# Reading a nanobody's interface with a DUF3806 protein

Our starting design is a 116-residue nanobody that rests mainly on its CDR3 loop. Its target is a DUF3806 domain-containing protein from Micromonosporaceae, possibly one domain of the full protein. Every structure and binding outcome here is computed, and nothing has been measured.

Target sequence: MSQFFDRFRRPAEPTDEETAEAMRDLAEVFRSGSKAEGVPFGWGPDEADRLDGLCDAFLATGPTAERRHSVVMSMGAFLGELLVRNGGGLWAYDTKENAAVVVLPNGLRAFPHNKVAKRLDLGPEQSISAFYRYALTRE

Starting nanobody: QVQLQESGGGLVQAGGSLRLSCVASGRGLSIDNIVWFRQAPGKERKFVAAIRGGSIEYAESVKGRFTISRDNAKNTVHLQMNSLKPEDTAVYYCHSRIEEYDVSYWGKGTQVTVSS

Predicted complex (target, then binder):
């Protein structure tokens, strides 16, 4: 076994701060990719409503599983970051679900990556817009 | 406003019993899928018992001593805890996963303390 890596041993689970940093970076990957495709995204409260249509356009390209995974990660991070910025949420790592989640001020935990994955897998009845509104309009 | 509210915790001697309640209130929050977790001081939050639709599951450490049940009329899930041991001392949380919206919600917890 390489003893070199013992000095740089990483935590078994990321901290919430490490999770937030990673998610911000992935959200920028999404924004950069979307801008390169002629579809720029900002951080406004209505940006999530545009994601359902983007999912439909993406699926129409016949994406590989690898490209699908990449989109789930980057678009999910962007969607979660919208909840952070517009809903007062905070990123956290959920060890039980083994996933990054957004914790909202009322204690609700939102799973944006799961939502994007379901939207791509199951279609329009798994609306990203409905998820976003549900998470933000819980009084 | 959506909330899960635990109650029924307290101080009890070993061998005693407590009945915890988890009341769900608010739009879109269901008691169909309720999971109880507990967290002892300085330890990770651990699974205790779940009621998911028609299925019930228990952690091995509580089988035969704890019973989970649903009261649809009161929108409440109960955790009946019998034969309590000092090792059962923890904050008990109820948790609901709302699959339609890919969200979950935790109650604020109720303290259970079992003295020897």
């Amino acid at each position: 076994m390489s003893q070199f890596f013992d000095r740089f041993r990483r935590p078994a689970e990321p901290t919430d701060e490490e999770t937030a940093e990673a998610m911000r970076d992935l959200a920028e990957v999404f924004r950069s990719g979307s801008k390169a495709e002629g579809v720029p995204f900002g951080w406004g409260p209505d940006e999530a409503d545009r994601l359902d249509g983007l999912c439909d356009a993406f699926l129409a390209t016949g994406p590989t599983a690898e490209r699908r995974h990449s989109v789930v990660m980057s678009m999910g991070a962007f969607l979660g970051e919208l909840l952070v910025r517009n809903g007062g949420g905070l990123w956290a790592y959920d060890t039980k679900e083994n996933a990054a989640v957004v914790v909202l001020p009322n204690g609700l935990r939102a799973f944006p990556h799961n939502k994007v994955a379901k939207r791509l897998d199951l279609g329009p009845e798994q609306s990203i817009s409905a998820f976003y509104r549900y998470a933000l309009t819980r009084e | 406003q959506v909330q899960l509210q635990e109650s029924g915790g307290g101080l009890v001697q070993a061998g005693g019993s407590l009945r915890l309640s988890c009341v769900a209130s608010g739009r879109g929050l269901s008691i169909d899928n309720i999971v109880w977790f507990r967290q002892a001081p300085g330890k990770e939050r651990k699974f205790v018992a779940a009621i998911r639709g028609g299925s019930i599951e228990y952690a091995e450490s509580v089988k035969g001593r704890f019973t989970i049940s649903r009261d649809n009329a009161k929108n409440t899930v109960h955790l009946q805890m019998n034969s309590l041991k000092p090792e059962d001392t923890a904050v008990y949380y109820c948790h609901s996963r709302i699959e339609e919206y890919d969200v979950s919600y935790w109650g604020k917890g109720t303290q259970v303390t079992v003295s020897s």

Numbering runs sequentially along each chain and follows no antibody scheme. The binder's Asp102 and Ser104 form backbone hydrogen bonds with the target's Phe111 and Arg109. Between them, Val103 lies against the target's Leu108, Ala110 and Tyr134, while the neighbouring Tyr101 also touches Tyr134, and Tyr105 covers Gly107 and Leu108. The binder's Glu99, Glu100 and Asp102 face a helix bearing Lys115 and Lys118, and its Arg97 pairs with the target's Glu97.

Each candidate is compared with the baseline, the best design so far. Substitutions are always in the binder.

## Gly28Ser

Suppose our budget covers only variants that improve binding. Does Gly28Ser qualify?

Prediction: It doesn't; computed binding is about flat.

Glycine and serine alike only graze the target's Tyr134 from this CDR1 position. The binder's Arg27 gains a backbone hydrogen bond to the target's Glu139, with no evident benefit. Gly28 stays.

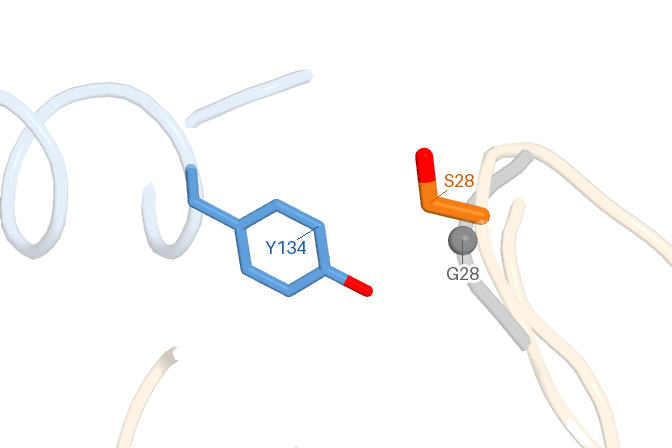
Gly28Ser beside the target's Tyr134, with the old side chain in gray, the new one in orange and the target in blue. In every panel, a dashed line is a polar contact in that particular model; only those that persist from model to model count as bonds in the text.

## Val103Met

Does Val103Met tend to improve binding or spoil it?

Prediction: It tends to improve it in the model.

Valine touches the target's Leu108, Ala110 and Tyr134. Methionine keeps the last two and reaches Arg109, Phe131 and Ala135. Its long, flexible side chain probably fits this largely nonpolar space between strand and helix better. The binder's Glu99 loses its salt bridge to Lys118, and Asp102 its contact with Phe131, yet Met103 enters the baseline.

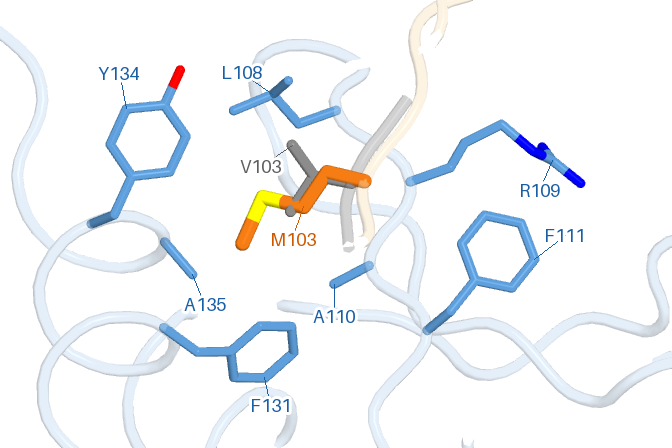
Val103Met among the target's Leu108, Arg109, Ala110, Phe131, Tyr134 and Ala135.

## Met103Glu/Ser104Gln

Is the Met103Glu/Ser104Gln candidate predicted to bind more strongly?

Prediction: No, it appears to bind more weakly.

The pose shifts. Glu103 touches the target's Leu108 and forms a salt bridge with Arg138, abandoning methionine's contacts, while Gln104 loses the backbone bond to Arg109. New contacts, including a salt bridge from the binder's Asp32 to Lys118, do not compensate. A charge probably suits methionine's nonpolar site poorly, but we cannot separate the two substitutions. Neither is kept.

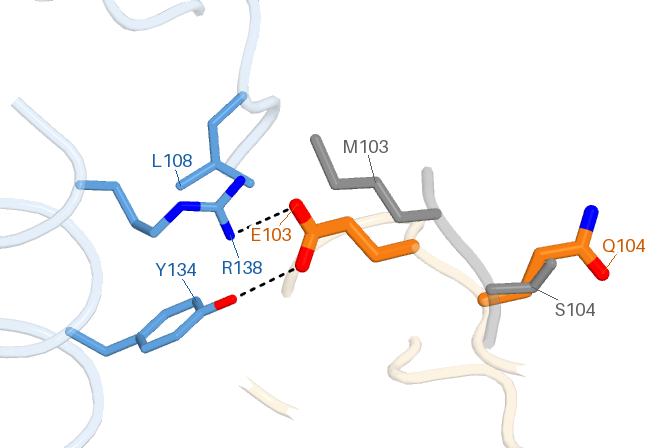
Met103Glu/Ser104Gln near the target's Leu108, Tyr134 and Arg138, with the old binder laid onto the new pose.

## Arg97Tyr

True or false: Arg97Tyr would boost affinity.

Prediction: True, modelled affinity goes up.

Arginine forms a salt bridge with the target's Glu97 but also sits near the like-charged Lys96. Tyrosine instead lies against Phe111 and hydrogen-bonds to Asn114, and the binder's Glu99 regains its bridge to Lys118. Aromatic packing and a polar bond seem worth more than an ion pair burdened by repulsion. Tyr97 joins the baseline.

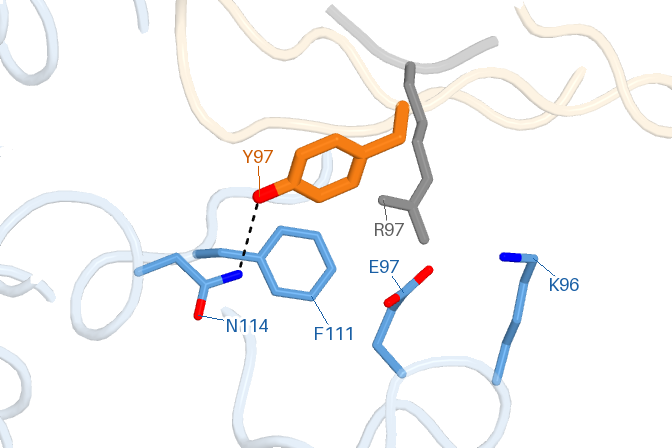
Arg97Tyr with the target's Lys96, Glu97, Phe111 and Asn114.

## Glu100Tyr/Asp102Glu

Is the effect of Glu100Tyr/Asp102Glu on affinity positive, negative or null?

Prediction: Positive, as computed.

Tyr100 keeps the backbone bond to the target's Lys115, rests on Gln126 and hydrogen-bonds to the backbone of Glu125. Glu102 preserves aspartate's backbone bond to Phe111 and salt bridge to Lys118, but not the bridge to Lys115.

Nearby, the binder's Tyr101 gains contact with Ala130 and Phe131, while Glu99 again loses its bridge. Broader packing may explain the gain, though the credit belongs to the pair. Both carry forward.

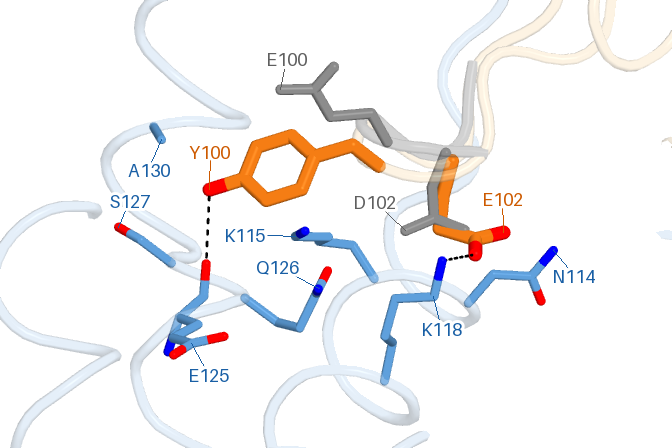
Glu100Tyr/Asp102Glu facing the target's Asn114, Lys115, Lys118, Glu125 and Gln126.

## Tyr100Phe

If we can fund only improvements in binding, does Tyr100Phe qualify?

Prediction: It doesn't; expected binding goes down.

Only a hydroxyl is removed. Phenylalanine keeps the contacts with the target's Lys115 and Gln126 but loses the bond to Glu125, and the binder's Tyr101 slips off Ala130 and Phe131. The hydroxyl may therefore help position this stretch of CDR3. Tyr100 stays.

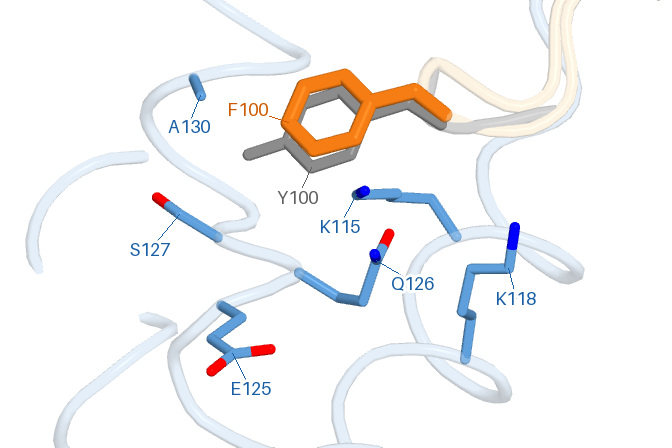
Tyr100Phe beside the target's Lys115, Glu125, Gln126 and Ala130.

## Arg27Asn

Would you expect Arg27Asn to help or harm binding?

Prediction: It seems to do neither in the model.

Both residues hydrogen-bond to the target's Tyr134 through the backbone, which probably explains why this CDR1 side chain can shrink and lose its charge with little effect. The baseline keeps Arg27.

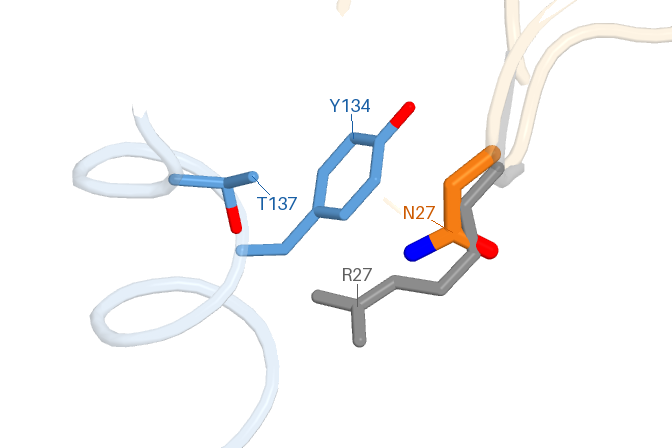
Arg27Asn near the target's Tyr134 and Thr137.

## Met103Leu

Is the Met103Leu candidate predicted to bind more tightly?

Prediction: No, it appears to bind far more weakly.

Leucine keeps methionine's contacts with the target's Leu108, Ala110, Phe131, Tyr134 and Ala135, dropping only Arg109. The binder's Tyr101 also leaves Phe131 and Gln1 leaves Glu139, while Arg27 settles against Tyr134. These changes hardly explain so large a fall. Perhaps branched side chains, valine included, fit less well than methionine's unbranched one. Met103 remains.

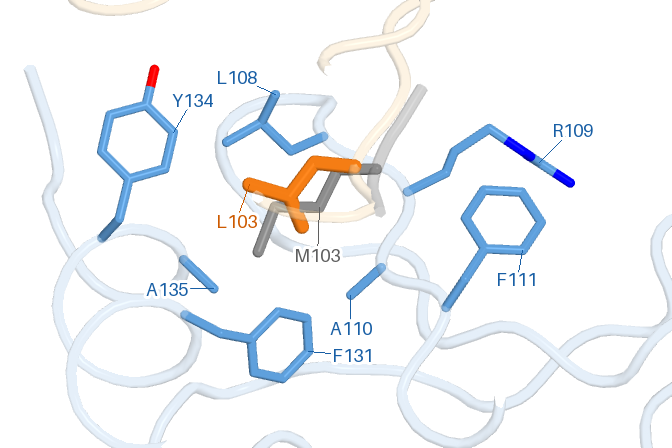
Met103Leu among the target's Leu108, Arg109, Ala110, Phe131, Tyr134 and Ala135.

## Tyr97Ser

True or false: Tyr97Ser would raise affinity.

Prediction: False; modelled affinity goes down.

Tyrosine's contacts with the target's Phe111 and Asn114 vanish, and serine finds no lasting partner. The binder's Gln1 also loses Glu139. Serine is uncharged too, so tyrosine's advantage probably goes beyond removing arginine's charge: the ring supplies surface and carries the hydroxyl within reach. Tyr97 stays.

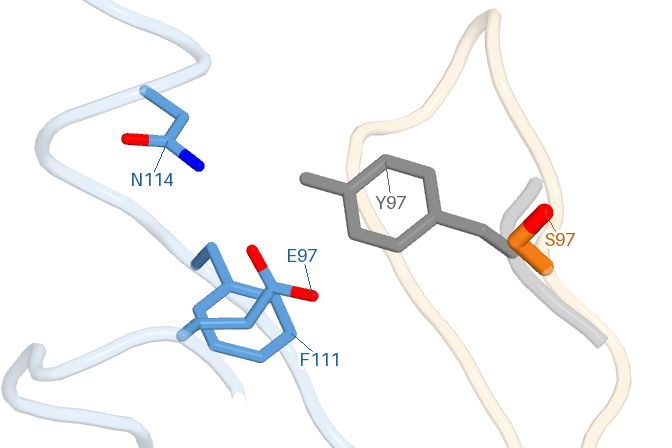
Tyr97Ser opposite the target's Glu97, Phe111 and Asn114.

## Tyr105Trp

Is the effect of Tyr105Trp on affinity positive, negative or null?

Prediction: Negative, by the calculation.

Tryptophan keeps the target's Leu108 and trades Gly107 for Asn106. The binder's Tyr97 gains contact with the target's Glu97, and Glu99 recovers its salt bridge, but Arg27 loses its bond to Tyr134. The larger ring may sit awkwardly at this end of the strand, and it is not kept.

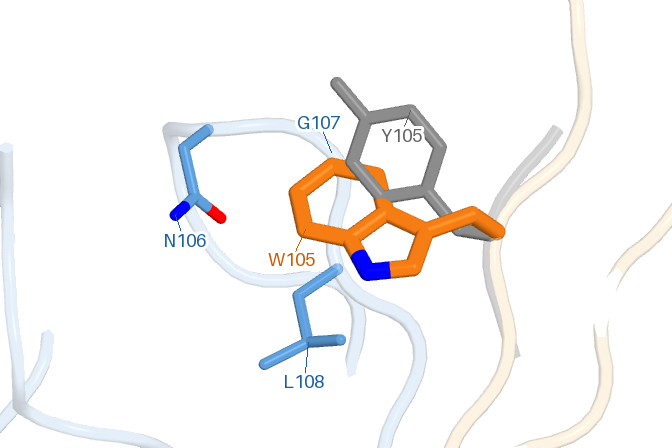
Tyr105Trp over the target's Asn106, Gly107 and Leu108.

## Tyr101Val

With a budget reserved for better binders, does Tyr101Val qualify?

Prediction: It doesn't; computed binding drops sharply.

Tyrosine lies across the target's helical Ala130, Phe131 and Tyr134. With valine, the binder cannot be placed reliably, so there are no new contacts to read. Plausibly, a short side chain cannot cover the patch that the ring does. Tyr101 stays.

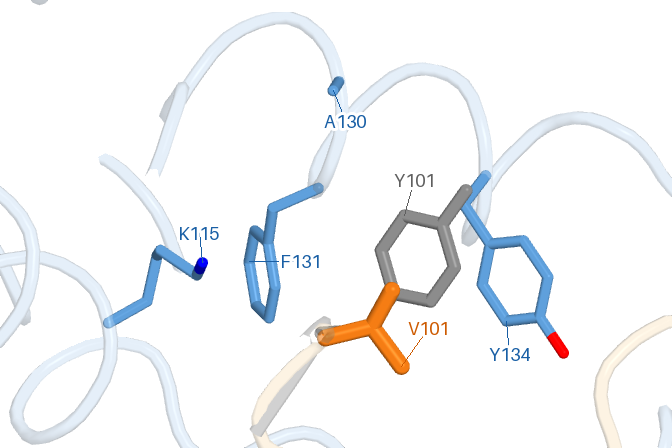
Tyr101Val with the target's Ala130, Phe131 and Tyr134.

## Tyr100Thr

Does Tyr100Thr tend to strengthen binding or weaken it?

Prediction: It tends to weaken it greatly in the model.

Threonine only brushes the target's Lys115, Lys118 and Gln126, with none of tyrosine's hydrogen bonds. The binder's Tyr101 loses Ala130 and Phe131, and Gln1 loses Glu139. Set beside phenylalanine, this suggests that both ring and hydroxyl matter, and that a hydroxyl on a short stalk is no replacement. We keep Tyr100.

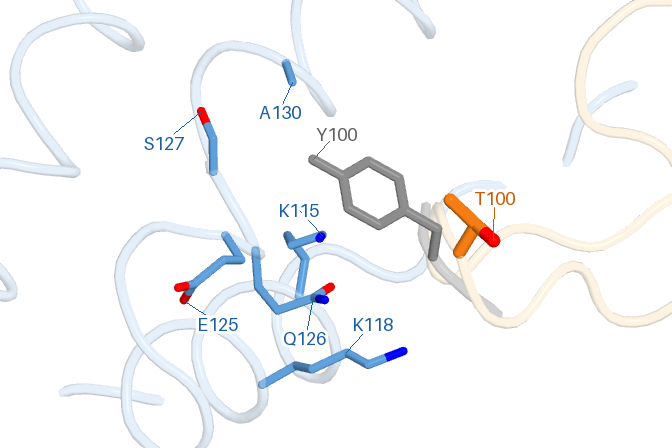
Tyr100Thr near the target's Lys115, Lys118, Glu125 and Gln126.

## Tyr105Ile

Is the Tyr105Ile candidate predicted to bind more strongly?

Prediction: Yes, it appears to.

Isoleucine gives up the target's Gly107 and keeps Leu108, so the contacts alone do not explain the gain. Taken with tryptophan, the result suggests that a compact aliphatic side chain suits Leu108 better than a bulky ring. Ile105 enters the baseline.

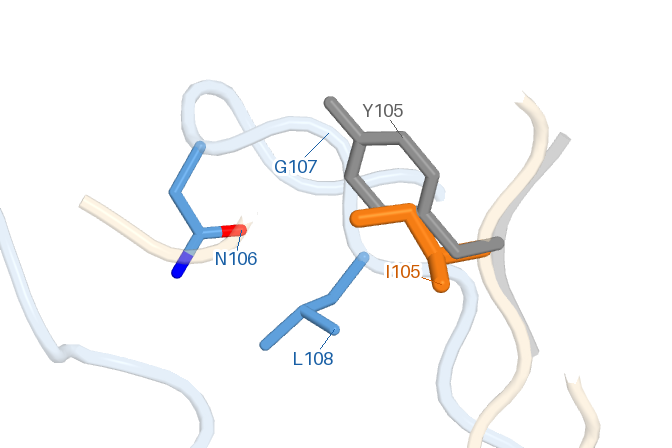
Tyr105Ile over the target's Asn106, Gly107 and Leu108.

## Tyr101Phe

True or false: Tyr101Phe would increase affinity.

Prediction: False; expected affinity stays about level.

Phenylalanine covers the same target residues, Ala130, Phe131 and Tyr134. Recalling valine, we can infer that the ring does the work here and that the hydroxyl, unlike that of Tyr100, is dispensable. The baseline keeps Tyr101.

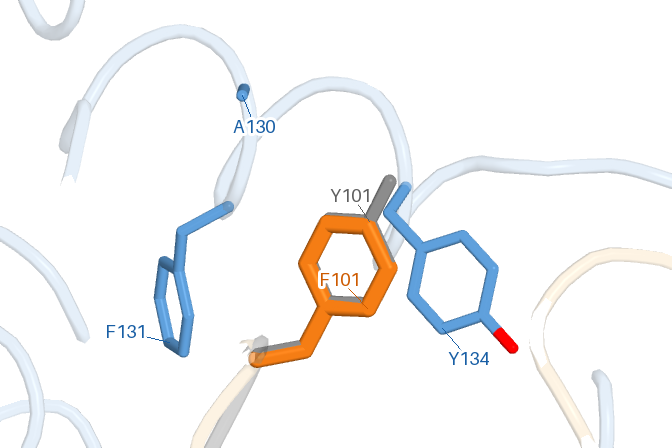
Tyr101Phe against the target's Ala130, Phe131 and Tyr134.

## Glu102Asp/Ser104Gly

Is the effect of Glu102Asp/Ser104Gly on affinity positive, negative or null?

Prediction: Strongly negative, as modelled.

The backbone bonds to the target's Phe111 and Arg109 survive. Asp102 even adds a salt bridge to Lys115, and the binder's Glu99 regains one to Lys118, although Tyr100 loses Gln126. The contacts explain little of the drop. Glycine may loosen the loop, or aspartate may seat it differently, but neither is tested alone. Both are discarded.

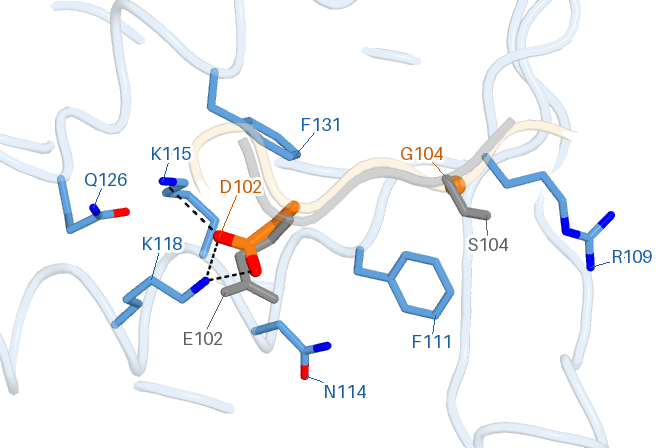
Glu102Asp/Ser104Gly with the target's Arg109, Phe111, Lys115, Lys118 and Gln126.

## What the target wants

The best design overall carries Arg97Tyr/Glu100Tyr/Asp102Glu/Val103Met/Tyr105Ile. It is predicted to bind far better than the start, with a confidently modelled interface.

Final nanobody: QVQLQESGGGLVQAGGSLRLSCVASGRGLSIDNIVWFRQAPGKERKFVAAIRGGSIEYAESVKGRFTISRDNAKNTVHLQMNSLKPEDTAVYYCHSYIEYYEMSIWGKGTQVTVSS

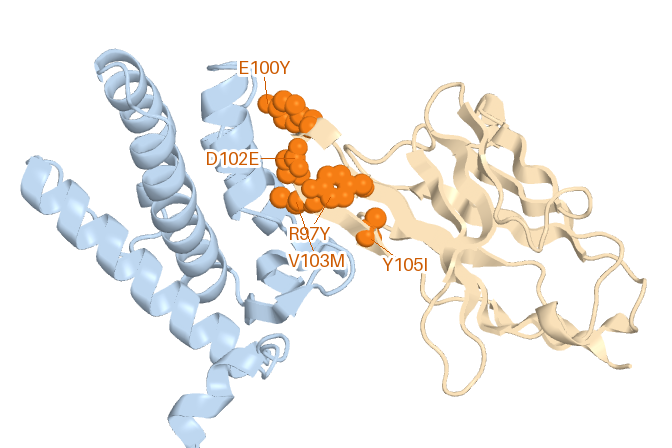
The final complex, with the target in pale blue, the binder in pale orange and the side chains that differ from the start as orange spheres.

The predictions favor a CDR3 that hydrogen-bonds through its backbone to the target's Arg109 and Phe111, with closely fitted side chains around it. They favor tyrosine at binder position 97, reaching Phe111 and Asn114, and tyrosine at 100, reaching Glu125 and Gln126. Position 101 wants an aromatic ring on Ala130, Phe131 and Tyr134, position 103 a methionine between strand and helix, and position 105 a compact isoleucine on Leu108. Glu102, paired with Lys118, and Ser104 are worth keeping, though neither is changed in isolation.

The predictions disfavor small side chains at 97, 100 and 101, removing the hydroxyl at 100, leucine at 103 and tryptophan at 105, as well as both paired substitutions that replace Ser104. The CDR1 changes tried make little difference, and extra salt bridges are a poor guide to predicted affinity on this surface.